Our target was a 4Fe-4S cluster-binding domain-containing protein, with this sequence: MNIISTQYTLKYKSFEIVVSGCKGDNGKHCFGCHSPETWDFNIGENYENQIQKILRKIKEANDLIDWIWVYGGEPLDNNIEELIDMLSSLKESNKPIVLFTRYSFDSIPQDVKDLCDYIKCGAYQQELTVEDNIQYGIKLATSNQHIYKKSNNQWK

We began with a 64-residue minibinder: QTLDETLEIFESRGFEIVRKRYRDYTRVIVVRTDGGVVIEFRYRPYDDYDDDDDDLTFNMDVLD

The two are predicted to dock like this:
Amino acid sequence: MNIISTQYTLKYKSFEIVVSGCKGDNGKHCFGCHSPETWDFNIGENYENQIQKILRKIKEANDLIDWIWVYGGEPLDNNIEELIDMLSSLKESNKPIVLFTRYSFDSIPQDVKDLCDYIKCGAYQQELTVEDNIQYGIKLATSNQHIYKKSNNQWK
Amino acid sequence: QTLDETLEIFESRGFEIVRKRYRDYTRVIVVRTDGGVVIEFRYRPYDDYDDDDDDLTFNMDVLD
């Protein structure tokens, strides 16, 4: 699993981890995708060499960060053991964790769900573009996308 | 103006502004934590109007 970048977005007060790689659906990526530059699994820096730097950034910038976002290409198309290890390490920050994925909620491994506080599901679909899909303050591009939130160990 | 809002947010959250540089294509803000650690925030320019200038996204690096 490779890390393209780590970012901070002031509007959301989010610390954002952008991973590389996306398989698409049977080798076909979504039409009109806004982040095609993230599809290549070979771009970015190796996860093992980046995780301690990431954790230090979160620690030192703790008071600026309201939540941690994991997206990029497709996190779930990466090595699942490295994704689980990263999410486990991020939980130690005590910040809410938001996973962004094109996959449906029911298709996500339970071990991944257990480490997240929010999960955005649904692929970008250009024909379903809307302006009014706002969930938890996050504007979603297409009407088929939904953010699931964990409250009291229940997803809704 | 968005720079001023950014500085106010950083200061209100306990970060000392050590250095700032503002250019048409690049904005850099350097802050210091209570523990004396220095963090650099590098805003990248956008190349079209579809990138909202209110979307202040920074690369963040801890400077040792």

The site had two parts. One was the target's strand from T6 to T9, followed by L10, K11 and Y12, with K13 and F15 nearby. The other was a helical stretch from K53 to L64, where charged side chains surrounded the nonpolar A61 and L64. The starting binder paired its fourth strand with the target's backbone at Y8 and brought its first helix against the target's L10 and L64. All structures here were computed, and every verdict came from a prediction of the interface rather than a measured affinity.

## Mutant 1: positions 55 and 60

In the binder, D to E at position 55 and M to Q at position 60 gave a large predicted loss. M60, in the fourth strand, had rested against the target's F15 and A61. The binder now adopted a different pose, with Q60 against target I4 and loop residue E55 reaching target Y12 and K139. A polar amide may have suited the original nonpolar patch poorly. We kept the starting design.

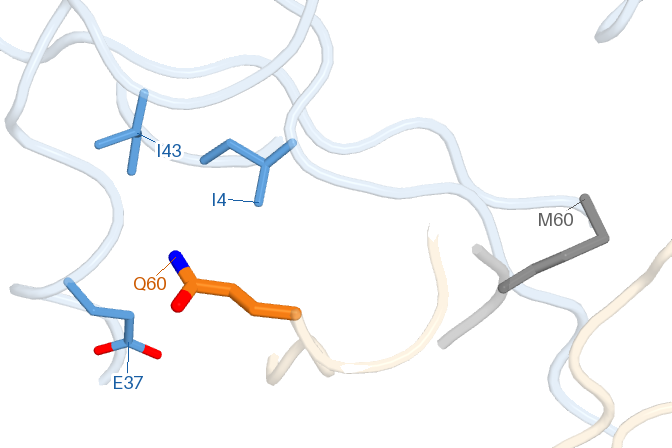
M to Q at position 60, with the old binder laid onto the new pose near target I4, E37 and I43 (old side chain gray, new orange, target residues blue). Throughout, dashed lines are the polar contacts of just the one model drawn; only those that persist from model to model count as bonds in the text.

## Mutant 2: positions 34 and 57

With D to K at position 34 and T to I at position 57, predicted binding was improved. In the fourth strand, I57 exchanged threonine's hydrogen bond to target T9 for nonpolar contact, while still touching target Q7. Loop residue K34 only grazed target D63, though it placed a positive charge near that acid. Either could have helped, and this mutant became the running best.

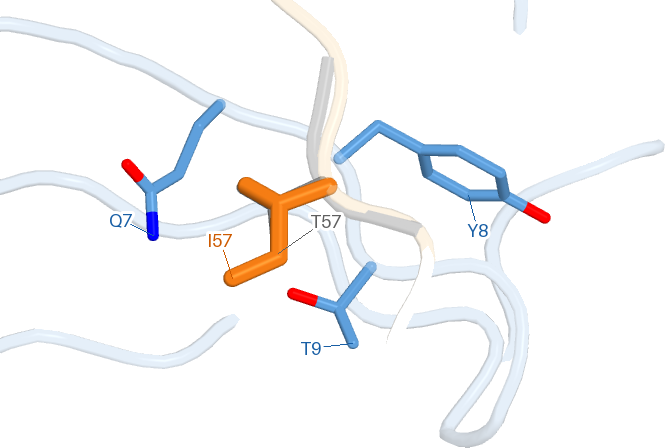
T to I at position 57, beside target Q7, Y8 and T9.

## Mutant 3: positions 15, 41 and 62

F to V at position 15, F to Y at position 41 and V to A at position 62 were predicted to diminish binding sharply. The binder's F15, in a loop, had covered target A61, D63 and L64, whereas valine reached only L64. On the strands, Y41 lost target Y8 and L64, and A62 lost target R56, K57 and E60. Thinner packing probably outweighed the new contacts from binder residues 33 and 34.

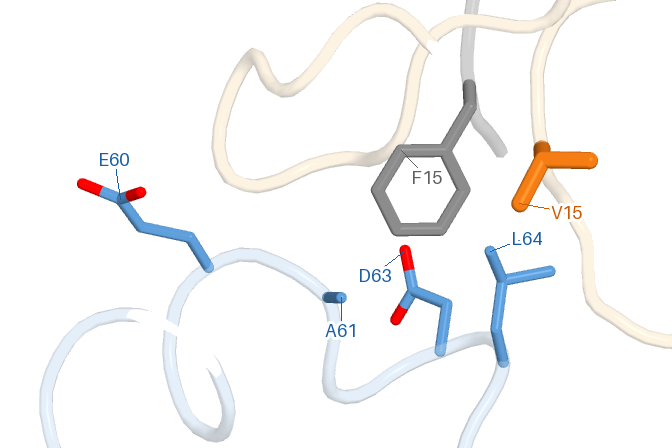
F to V at position 15, with target E60, A61, D63 and L64.

## Mutant 4: positions 4 and 54

D to E at position 4 and D to E at position 54 left predicted binding essentially unchanged. Position 4, in the first helix, had no lasting target contact either way, and loop position 54 gave up only a glancing touch on target K11. Both kept their charge and apparently mattered little. The running best stayed.

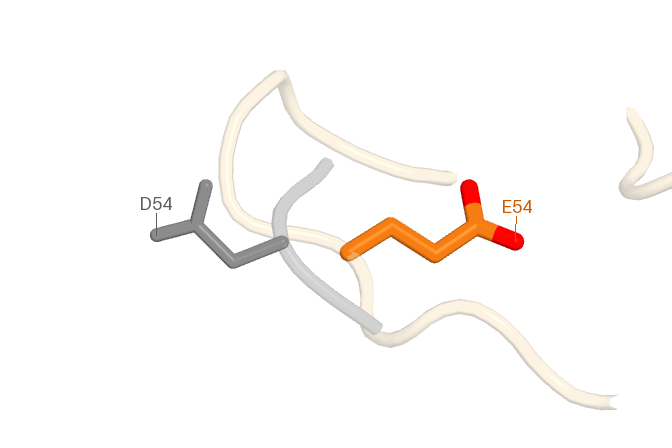
D to E at position 54, with the old binder laid onto the new pose and no target residue close enough to draw.

## Mutant 5: positions 55 and 56

We saw little predicted change from D to L at position 55 and L to M at position 56. In this loop, L55 traded a salt bridge with target K11 for packing against target T9, K11 and Y12, plus backbone hydrogen bonds. M56 preserved leucine's packing and backbone bond with target L10. The exchange seemed roughly even, and neither substitution was kept.

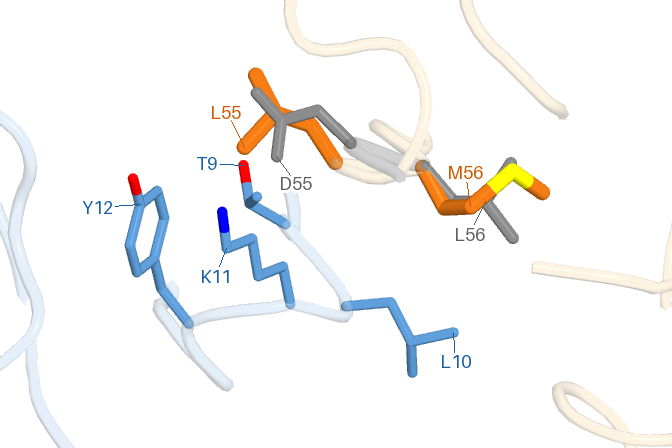
D to L at position 55 and L to M at position 56, along target T9, L10, K11 and Y12.

## Mutant 6: positions 6, 33 and 56

The mutant with T to E at position 6, T to D at position 33 and L to K at position 56 underperformed heavily in silico. Its placement was unreliable, so we reasoned from the old contacts. Helix residue T6 and loop residue L56 had both touched target L10, a greasy side chain ill suited to charged neighbors. D33 may also have been repelled by target E60.

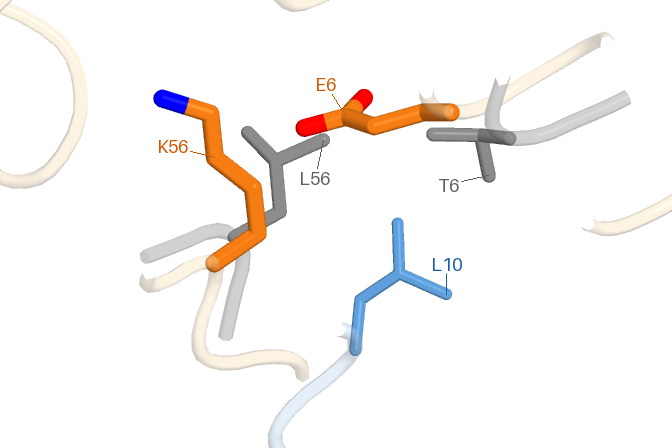
L to K at position 56 and T to E at position 6, around target L10.

## Mutant 7: positions 9, 13 and 41

Predicted binding was greatly reduced by I to A at position 9, R to N at position 13 and F to M at position 41. From the first helix, R13 had formed a salt bridge with target D66, bonded to the backbone of target D63 and leaned on target L64. The shorter, neutral asparagine made only a hydrogen bond to target K13. Meanwhile, A9 lost target K13 and M41 lost target L64, so the cost may have been shared.

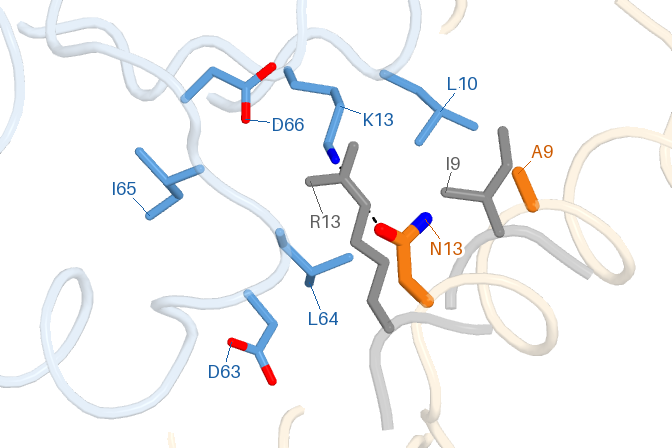
R to N at position 13 and I to A at position 9, with target L10, K13, D63, L64 and D66.

## Mutant 8: positions 13 and 15

R to G at position 13 and F to I at position 15 produced a steep predicted loss. Glycine, which has no side chain, kept none of arginine's contacts and may have loosened the helix, since the binder's I9 also left target L10 and K13. I15 touched only target L64, suggesting that a branched side chain could not match the ring's reach.

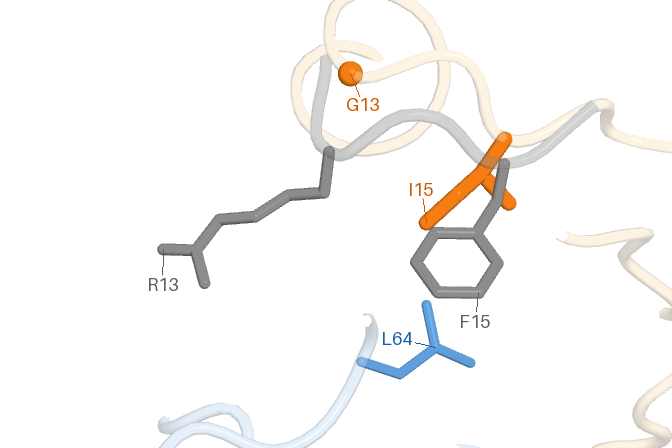
R to G at position 13 and F to I at position 15, with the old binder laid onto the new pose near target L64.

## Mutant 9: positions 59 and 61

After N to Y at position 59 and D to L at position 61, predicted binding fell a long way. In the fourth strand, N59 had merely brushed target T6, but D61 had formed a salt bridge with target K57. The pose shifted, and neither new residue held a stable contact. Losing the charge pair was a plausible cause, although the bulky tyrosine could have contributed.

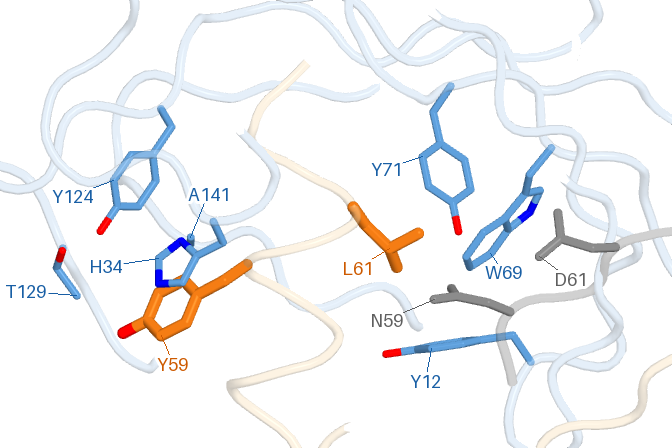
N to Y at position 59 and D to L at position 61, with the old binder laid onto the new pose and target residues including Y12, H34, W69 and Y71.

## Mutant 10: positions 15 and 44

F to I at position 15 and R to L at position 44 brought a large predicted loss, with no dependable pose. The first removed the ring over target A61, D63 and L64. The second removed a loop arginine that had hydrogen-bonded to target Q7, something a leucine side chain cannot do. We could not separate their effects.

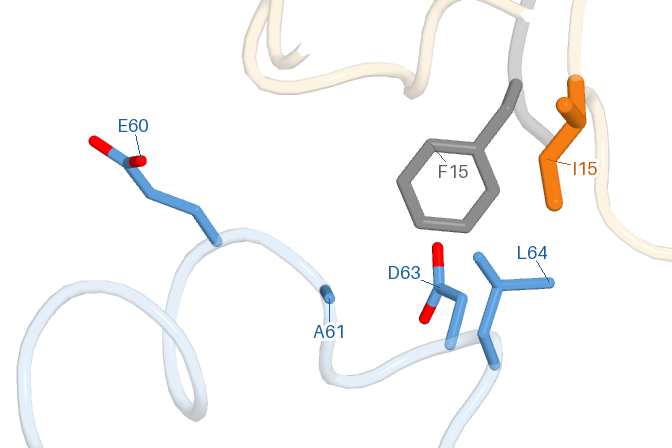
F to I at position 15, beside target E60, A61, D63 and L64.

## Mutant 11: positions 13, 57 and 61

Combining R to W at position 13, I to R at position 57 and D to W at position 61 was predicted to diminish binding severely. The binder could not be placed with confidence. Neither tryptophan could maintain the former salt bridges to target D66 and K57, and a long, charged arginine replaced the compact isoleucine over target Q7 and T9.

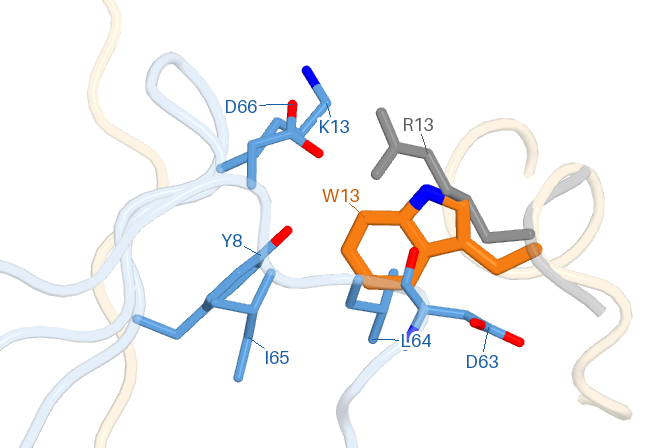
R to W at position 13, with the mutant laid onto the earlier pose near target K13, D63, L64 and D66.

## Mutant 12: positions 57 and 58

With I to A at position 57 and F to A at position 58, the design underperformed by a wide margin in silico, and its pose was uncertain. I57 had covered target Q7 and T9, and F58 had paired with the backbone of target Y8. Alanine can still make backbone bonds, but it favors strands less and buries little surface, which may have undermined the pairing.

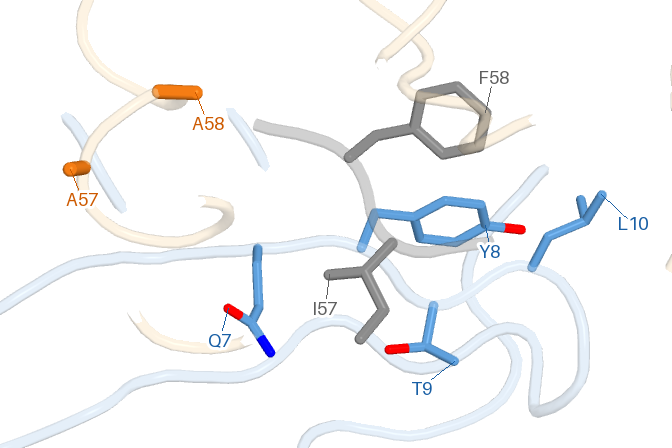
I to A at position 57 and F to A at position 58, with the mutant laid onto the earlier pose along target Q7 to L10.

## Mutant 13: positions 54, 55 and 60

D to E at position 54, D to Y at position 55 and M to F at position 60 left predicted binding about level. F60 retained methionine's contacts with target Y8, F15 and A61 and added packing on target K57, so this patch seemed to accept a phenyl ring. Y55 replaced the salt bridge to target K11 with a hydrogen bond and packing, while E54 made no lasting contact. We carried none forward.

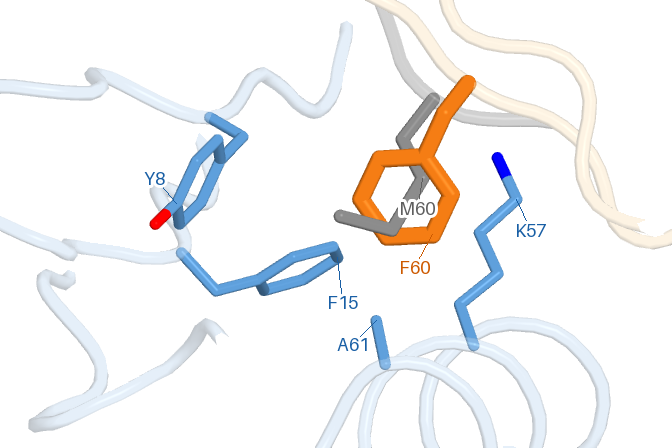
M to F at position 60, among target Y8, F15, K57 and A61.

## Mutant 14: positions 33, 39 and 58

The mutant with T to N at position 33, I to L at position 39 and F to L at position 58 outperformed the running best in silico and replaced it. On the second strand, T33 had scarcely reached target E60, whereas N33 hydrogen-bonded to both its side chain and its backbone. L39 preserved packing on target E60 and A61, and L58 preserved the backbone bond to target Y8. Binder R44 lost target Q7, and I57 lost target T9. The asparagine offered the clearest explanation, but was never tested alone.

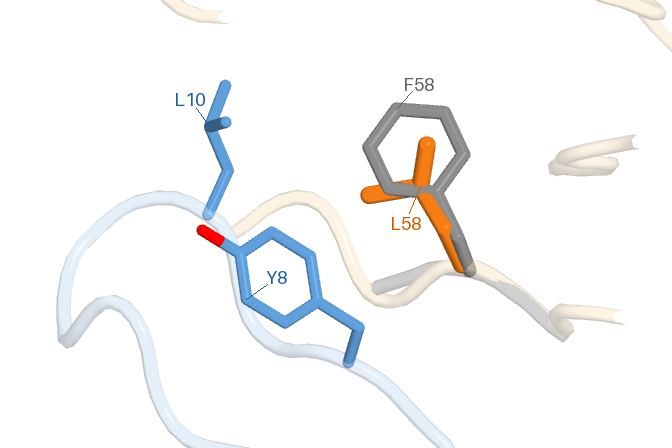
F to L at position 58, beside target Y8 and L10.

## Mutant 15: positions 17, 26 and 55

A large predicted loss followed I to V at position 17, T to I at position 26 and D to I at position 55. No trustworthy pose emerged. Strand residues 17 and 26 had not engaged the target. D55 had paired with target K11, but leucine and tyrosine had been tolerated in its place earlier, so the contacts did not explain this result.

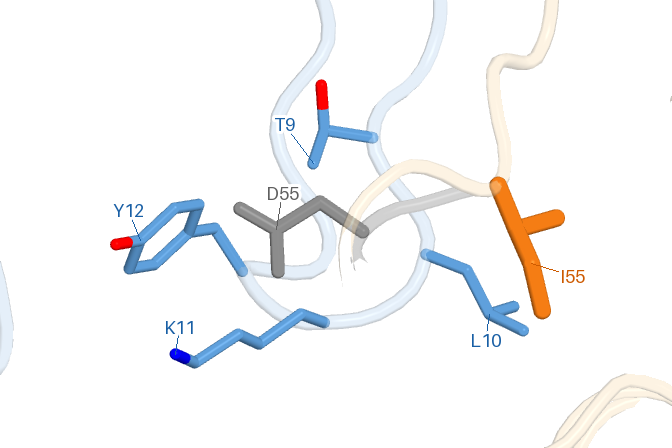
D to I at position 55, with the mutant laid onto the earlier pose near target T9, L10, K11 and Y12.

## Mutant 16: positions 15, 39 and 55

F to D at position 15, L to N at position 39 and D to Q at position 55 strongly reduced predicted binding and left the pose unresolved. The binder's F15 and L39 had both covered target A61. Polar replacements probably suited that surface poorly, particularly an aspartate near target D63. Q55 also lacked the charge to pair with target K11.

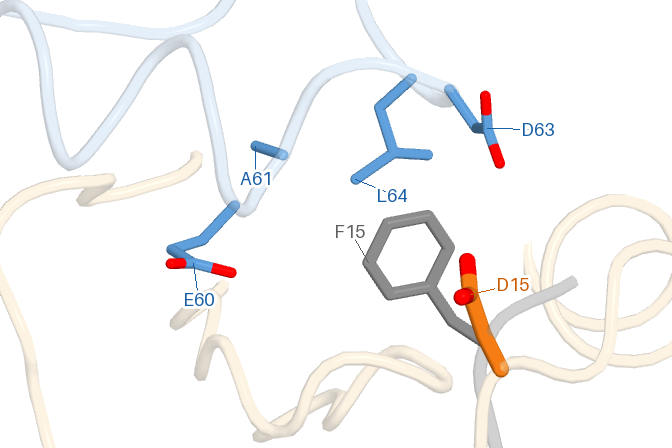
F to D at position 15, with the mutant laid onto the earlier pose near target E60, A61, D63 and L64.

## Mutant 17: positions 60, 61 and 64

M to W at position 60, D to P at position 61 and D to P at position 64 were predicted to weaken binding greatly, with no reliable placement. Tryptophan may have been too large for methionine's site against target Y8, F15 and A61. The prolines removed the acids paired with target K57 and R56, and P61 may have distorted the fourth strand.

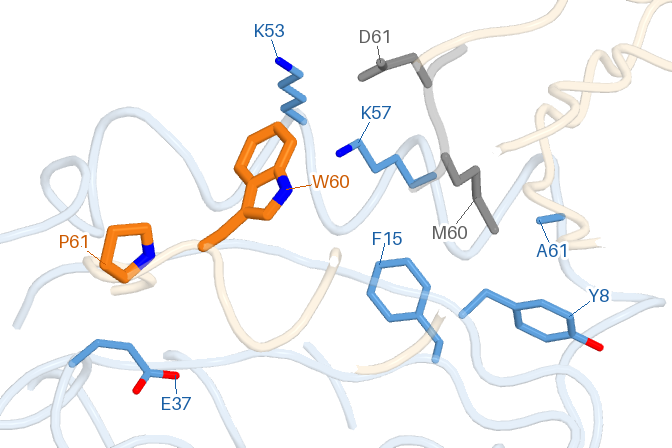
M to W at position 60 and D to P at position 61, with the mutant laid onto the earlier pose near target Y8, F15, K57 and A61.

## What the predictions favored

Mutant 14 was the best overall, with a confidently modelled interface and a predicted gain over the start. It carried K34 and I57 from mutant 2, together with N33, L39 and L58: QTLDETLEIFESRGFEIVRKRYRDYTRVIVVRNKGGVVLEFRYRPYDDYDDDDDDLILNMDVLD

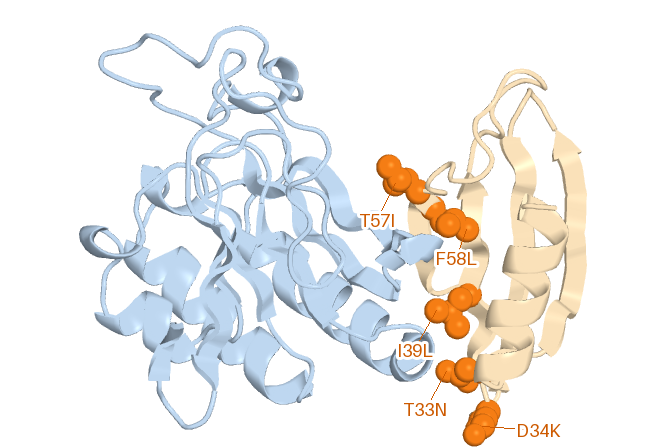
The final complex, with the target pale blue, the binder pale orange and the side chains that differ from the start shown as orange spheres.

Because substitutions came in groups, our lessons about single positions remained inferences. The predictions favored backbone pairing from binder positions 56 and 58 to target L10 and Y8, supported by substantial nonpolar side chains at 56 through 58. They favored covering target A61 and L64 with the binder's F10, F15, F41 and an aliphatic residue at 39, with methionine or phenylalanine at 60. Every mutant that replaced the binder's F15 did much worse.

Around that core, they favored complementary polar groups: binder R13 for target D66, D61 for target K57, D64 for target R56, and N33 for target E60. Binder positions 4 and 54 tolerated a longer acid, while 55 gave mixed results. The changes to avoid, by these predictions, were shrinking the core side chains, placing charges against target L10 or polar groups against target A61, and removing the charged partners of the target's helical stretch.